# Minibinder swaps against a Catenovulum peptidylprolyl isomerase

The target is a peptidylprolyl isomerase from an unclassified Catenovulum, possibly a single domain of it.

Target sequence: MVLYAGAKKSTKPQYATVQHILSRNPDRIAEAQKQLEKGAKFEMLARKYSNCPSAKKGGDLGEFKRGVMVKPFENAVFNGKIGEIVGPIKTKFGYHLIKINFLR

Starting binder: MVDEKILKKAKELYKDIFKGNEEEIKEVIEKGEAFMDFVIEKMKEEGIEDISREEVQKYAGKYFNKYPEYYMELGFLDEVEEEIEKEEKQ

Backbone model:
Amino acid sequence: MVLYAGAKKSTKPQYATVQHILSRNPDRIAEAQKQLEKGAKFEMLARKYSNCPSAKKGGDLGEFKRGVMVKPFENAVFNGKIGEIVGPIKTKFGYHLIKINFLR
Amino acid sequence: MVDEKILKKAKELYKDIFKGNEEEIKEVIEKGEAFMDFVIEKMKEEGIEDISREEVQKYAGKYFNKYPEYYMELGFLDEVEEEIEKEEKQ
């Protein structure tokens, strides 16, 4: 079978590996975004600005399945692209910057 | 029962997210506390004696996929407690 772009539905990714920066304070998220634009490492900014327990691991949430996270977060991740940093995404937990490392 | 100092600090830190809804703030804190207790119990069952905030946070990662919302709420509880500790050290 020959695959060609746009002719067949691709398999929808069911798993993601991401890092994130979470803060309830939008000023901290805006500052993290400014530092990202200046080339700071996402992992360093997660340790500095994130309030999630994952901050100790550079924001790494590991791998999770579609359906695990709240919908705004899930939609941002699974509608995004590998290598993309998406956000700020607002959830009931605050504001997220999300780096999409893998989709499968 | 949510500690009044924790509740007051959480209201201050989370007002934009909860829009001042005290009952929602209490629920978030209670979930964080319940998850912290759960993680500590699992650590003790494995013979892990260091139950500092840092070690609990690292160990809690094992349960992110099963309890993702509790994992996030542990983070909010830890932030609130850390801010209280910072103010008490000044």

Nobody has measured binding here, so every structure and effect below comes from computational prediction.

## Helix 1 beside target R24

The predicted verdict on L13H is improved binding. The binder's L13 only grazes target R24, and histidine finds no consistent partner, although binder L74 now rests against target P53. A more polar residue may suit this peripheral spot, but the contacts don't really explain the gain. This variant becomes the current lead.

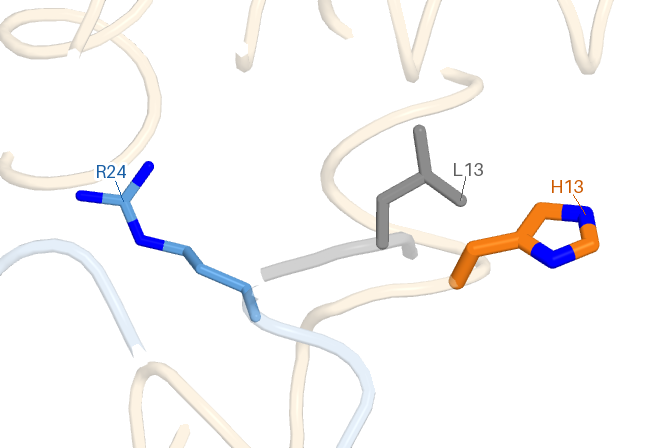
L13H near target R24, with the old side chain in gray, the new one in orange and target residues in blue. These views use one predicted model apiece and draw its polar contacts as dashes; the text counts only contacts that most of the models share.

Modelled binding to the target under I17W is improved. In the current lead, I17 on helix 1 touches only target R24. Tryptophan keeps that contact and extends to K90, K92, G94 and Y95, while binder M72 picks up target L22. The broad indole ring probably suits this patch because it can lie along the long arginine and lysine side chains and approach the backbone at glycine. W17 joins H13 in the current lead.

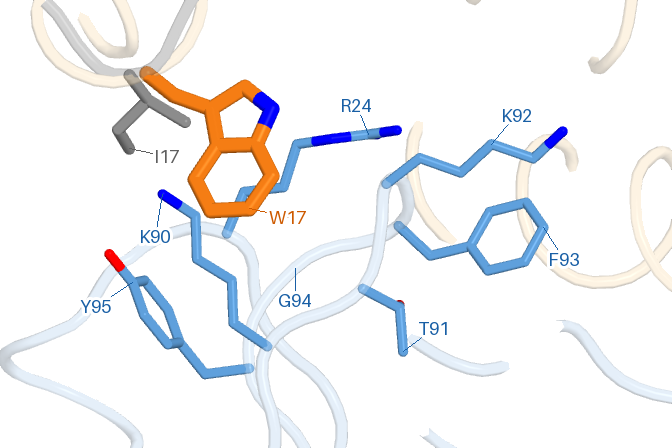
I17W with target R24 and the stretch from K90 to Y95.

## Aromatic positions on helices 4 and 1

Under Y71L, predicted affinity for the target goes down sharply. The binder's Y71, on helix 4, lies against target C52 and P53 and hydrogen bonds to the backbone of S54. Leucine merely brushes P53, and neighbouring binder M72 loses target H20 and L61. Hydrophobicity alone seems insufficient where tyrosine offers both a flat face for the proline and a hydroxyl for the backbone. Y71 stays.

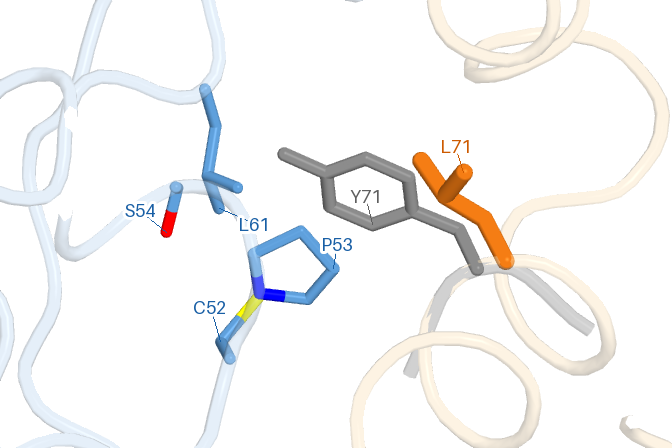
Y71L with target C52, P53, S54 and L61.

W17Q on the target: a large predicted impairment. Glutamine still reaches target R24 but gives up K90, K92, G94 and Y95. R24 also loses its contact with binder Y14 and its salt bridge to binder E73. A narrow, polar side chain apparently cannot cover the patch as the ring does, so the current lead keeps W17.

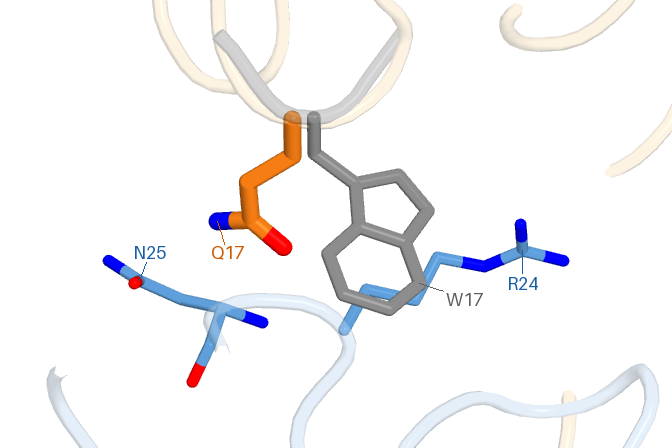
W17Q with target R24 and N25, the old binder overlaid on the new pose.

## Helices 3 and 4, between target P53 and K92

The computed verdict on E69L with G75Y is reduced binding. Both swaps are on helix 4. Binder E69 touches target F93 and forms a salt bridge with K92, whereas leucine holds no lasting contact. Binder G75 sits just within reach of target N51 and P53, and tyrosine presses against both, plus L22 and C52.

The pose shifts, bringing binder F18 and E24 to target K92 and pulling binder F64 and N65 off target F64. The lost charge, the added bulk or both could be responsible, and neither swap is kept.

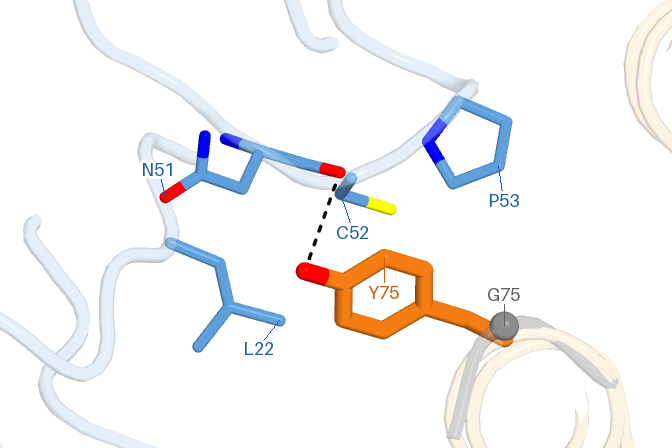
G75Y with target L22, N51, C52 and P53, the old binder overlaid on the new pose.

Predicted binding under G75R is severely impaired. The variant cannot be placed reliably on the target, so there are no new contacts to interpret. Given the shift seen with tyrosine in the previous pair, I suspect there is little room where the binder passes target N51 and P53. The glycine remains.

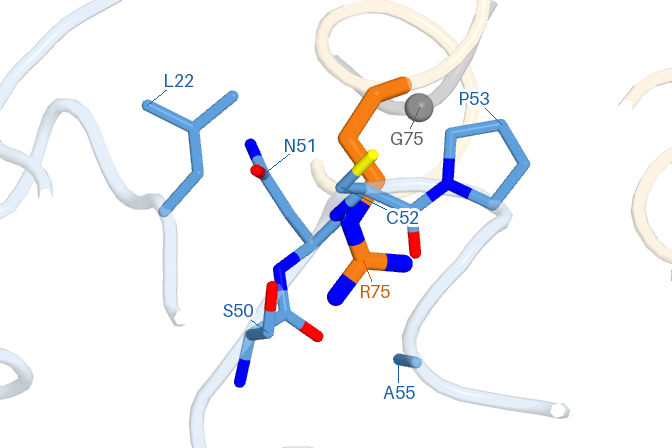
G75R near target L22, N51, C52 and P53, the variant overlaid on the earlier design's pose.

Under N65E with E73W, modelled affinity goes up. On helix 3, binder N65 touches target F64 and hydrogen bonds to the backbone of E63. Glutamate keeps F64, adds V68 and bonds to the backbone of target K65 instead. On helix 4, W73 gives up E73's salt bridge to target R24 but lies against both K92 and F93.

Elsewhere, binder W17 gains a hydrogen bond to the target's K92 backbone, and binder E54 and K58 reach target K56, though a few contacts disappear, including binder M72 with target L61. Glutamate's extra length and tryptophan's larger surface could each help, and the credit can't be divided. Both enter the current lead.

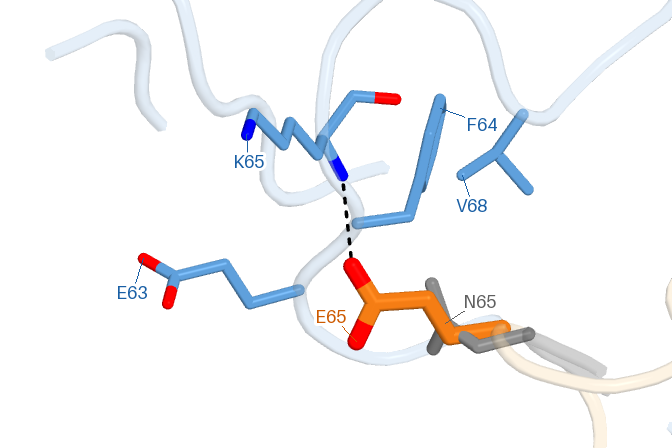
N65E with target E63, F64, K65 and V68.

Y71L on the target, now in this updated background: again a large predicted impairment. Binder Y71 here contacts target P53 and L61 and still bonds to the S54 backbone. With leucine, no trustworthy pose emerges. The recent swaps don't appear to make tyrosine dispensable, and it is retained.

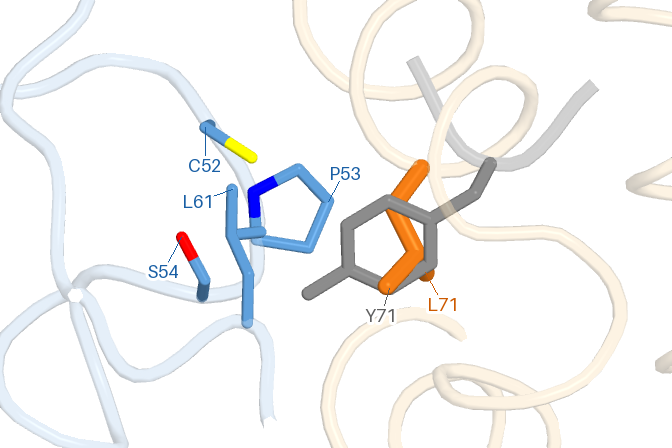
Y71L in the updated binder, with target C52, P53, S54 and L61.

The predicted verdict on L74W is greatly reduced binding. Leucine and tryptophan at this helix 4 position both touch just target P53, so the extra bulk finds no new partner. Binder E69 adds a contact with target K92, but E54 and K58 let go of target K56. The ring may nudge the binder out of place, although these changes hardly explain so large a drop. L74 stays.

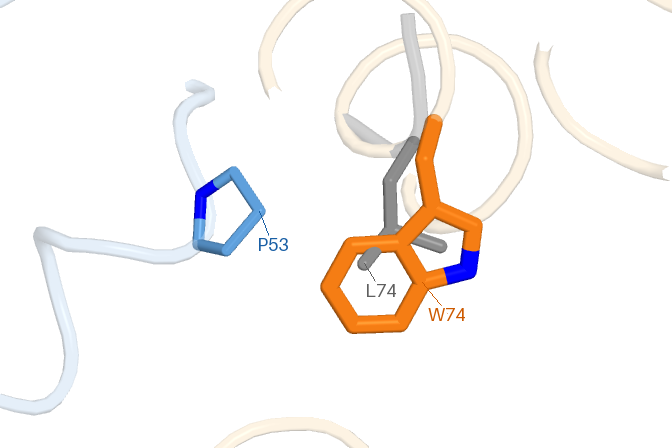
L74W beside target P53.

## The glutamates of helix 4

Computed binding under E79R is badly impaired. Binder E79 forms a salt bridge with target R24 and touches N51. Arginine loses the bridge and only skims N51, and binder E54 and K58 again leave target K56. Putting a positive charge next to R24 likely turns attraction into repulsion. The current lead keeps E79.

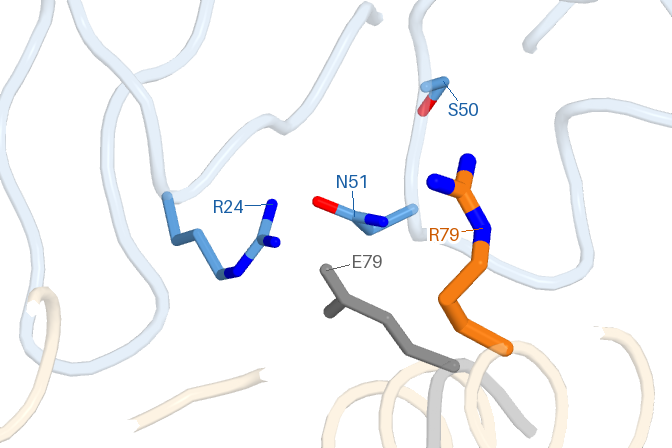
E79R with target R24, S50 and N51.

Under E69Q, predicted affinity falls steeply. Binder E69 pairs with target K92 and touches F93, while glutamine leaves both for target V68. The surroundings rearrange too: binder P68 meets target M69, binder M72 meets target F73, and binder E54 and Q57 lose their hold around target K56. Since glutamine is almost the same shape as glutamate, the negative charge is probably what positions this part of the helix. The swap is dropped.

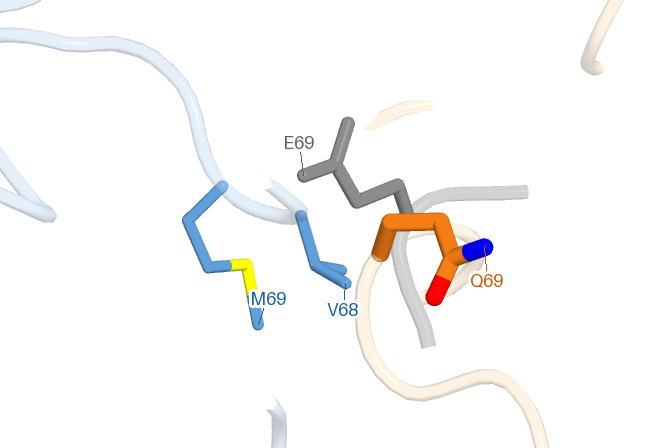
E69Q with target V68 and M69, the old binder overlaid on the new pose.

## The middle of helix 4

Y71A on the target: a severe modelled impairment. Alanine removes the ring that meets target P53 and L61 along with the hydroxyl that can bond to S54, and the complex has no dependable pose. This agrees with the leucine variants, though none of them separates the ring's contribution from the hydroxyl's. Y71 is kept.

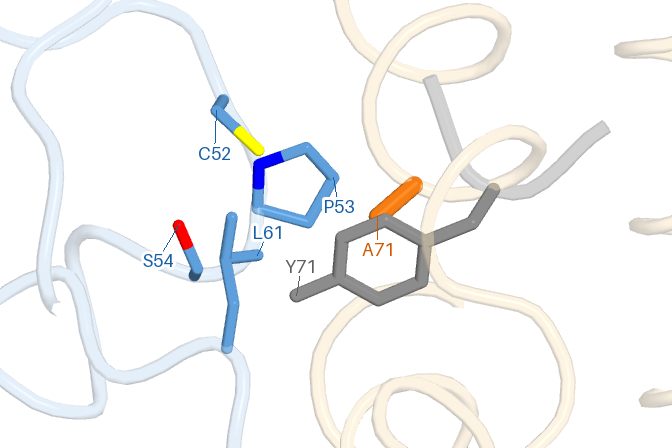
Y71A with target C52, P53, S54 and L61.

The computed verdict on M72F with F76T is reduced binding. Binder M72 nestles among target H20, L22, C52 and F93, and phenylalanine trades L22 for M69. Binder F76 touches target R24 and F93, while threonine keeps R24, adds a hydrogen bond to it and loses F93. Binder E54 and K58 also leave target K56.

The rigid ring at 72 may fit less well, or the hydrogen bond may not repay the lost aromatic contact at 76. Neither swap is carried forward.

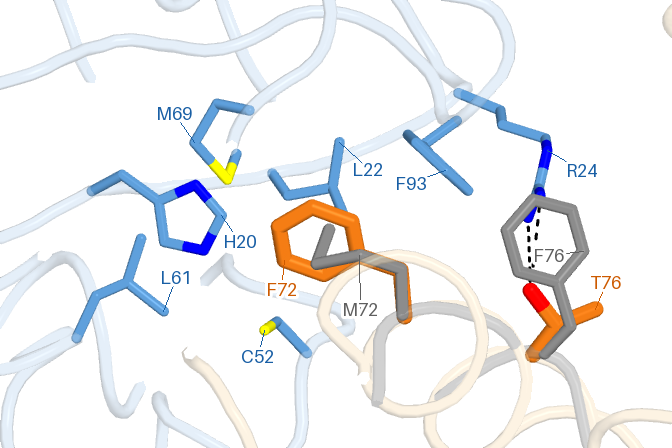
M72F and F76T with target H20, L22, R24, C52, L61, M69 and F93.

## Helix 3

Predicted binding under F64L is heavily impaired. The binder's F64 sits against a hydrophobic cluster of target L61, F64 and M69, and leucine makes no stable contact there. Binder E54 and Q57 also lose the target's K56 region. New contacts form from binder E69 to target V68 and from binder Y71 to target K57, evidently without compensating. Leucine probably lacks the reach and flat surface this cluster calls for, so phenylalanine stays.

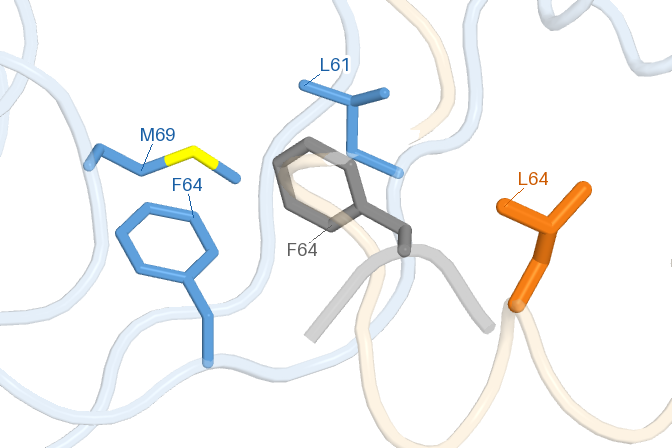
Binder F64L with target L61, F64 and M69.

Under K58F, modelled affinity goes down. Binder K58 lies along target K56, whereas phenylalanine moves over to K57, and binder E54 loses K56 as well. This lysine-rich edge may offer an aromatic ring little to bury itself against. The current lead keeps K58.

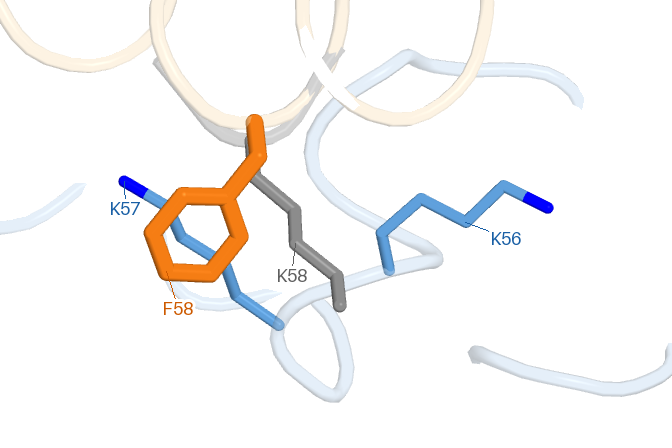
K58F with target K56 and K57.

## Around target F93

E69Q with F76W on the target: a large predicted impairment. The pair removes binder E69's charge beside target K92 and enlarges the binder ring that meets target R24 and F93. No credible pose results. E69Q is already very damaging alone, so this says little about tryptophan at 76. Both swaps are discarded.

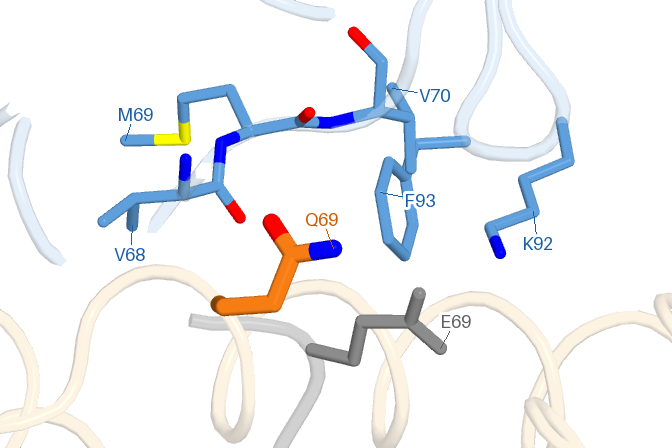
E69Q with target V68, M69, V70, K92 and F93.

The modelled verdict on E65A with E69L is much weaker binding. Binder E65 touches target F64 and V68 and bonds to the K65 backbone, but alanine only grazes L61 and E63. Leucine at binder position 69 keeps target F93 and adds M69 and V70, at the cost of the K92 salt bridge. Binder Y14 also loses target R24. The added hydrophobic contact seemingly cannot replace the polar interactions, though the blame can't be assigned to either swap. Both glutamates stay.

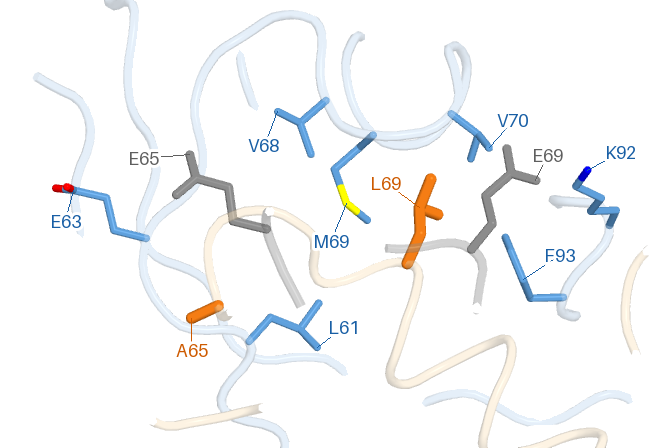
E65A and E69L with target L61, E63, V68, M69, V70, K92 and F93.

Predicted binding under M72W is strongly impaired. Binder M72 fits among target H20, L22, C52 and F93, and with tryptophan the binder has no convincing placement. Together with the phenylalanine pair, this suggests the pocket prefers a flexible chain to a bulky ring. M72 remains.

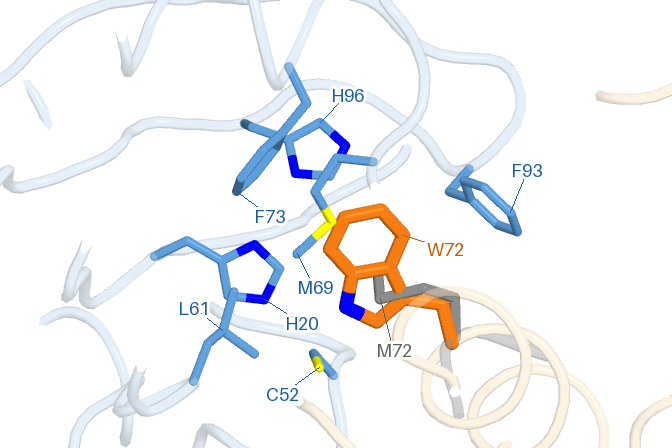
M72W with target H20, C52, L61, M69, F73, F93 and H96.

## What this target wants from a binder

The best design carries L13H, I17W, N65E and E73W. It is predicted to bind far better than the starting binder, and its interface is modelled with confidence.

Final binder: MVDEKILKKAKEHYKDWFKGNEEEIKEVIEKGEAFMDFVIEKMKEEGIEDISREEVQKYAGKYFEKYPEYYMWLGFLDEVEEEIEKEEKQ

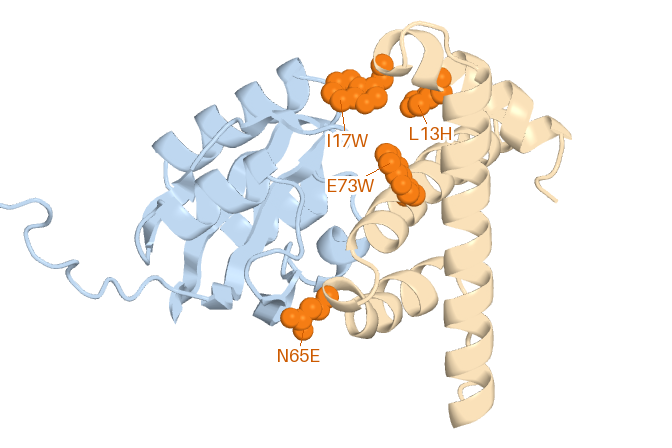
The final complex, with the target in pale blue, the binder in pale orange and the side chains that differ from the start as orange spheres.

The predictions favor aromatic side chains at three binder positions: W17 across target R24 and the K90 to Y95 segment, F64 on the target's L61, F64 and M69 cluster, and Y71 against target P53 with a hydrogen bond to the S54 backbone. They also favor negative charges at binder E69 and E79, facing target K92 and R24, and a flexible, hydrophobic M72 in the pocket by target H20 and F93.

Binder E65 and W73 are favored as a pair, while H13 helps for reasons that remain unclear. The case for binder F76 rests only on paired swaps.

The predictions argue against shrinking those three key aromatics, neutralizing E69 or reversing the charge of E79. They also discourage extra bulk at binder positions 72, 74 and 75, and phenylalanine at 58. A large ring looks most useful where it reaches new target surface without displacing the rest of the binder, as at position 17.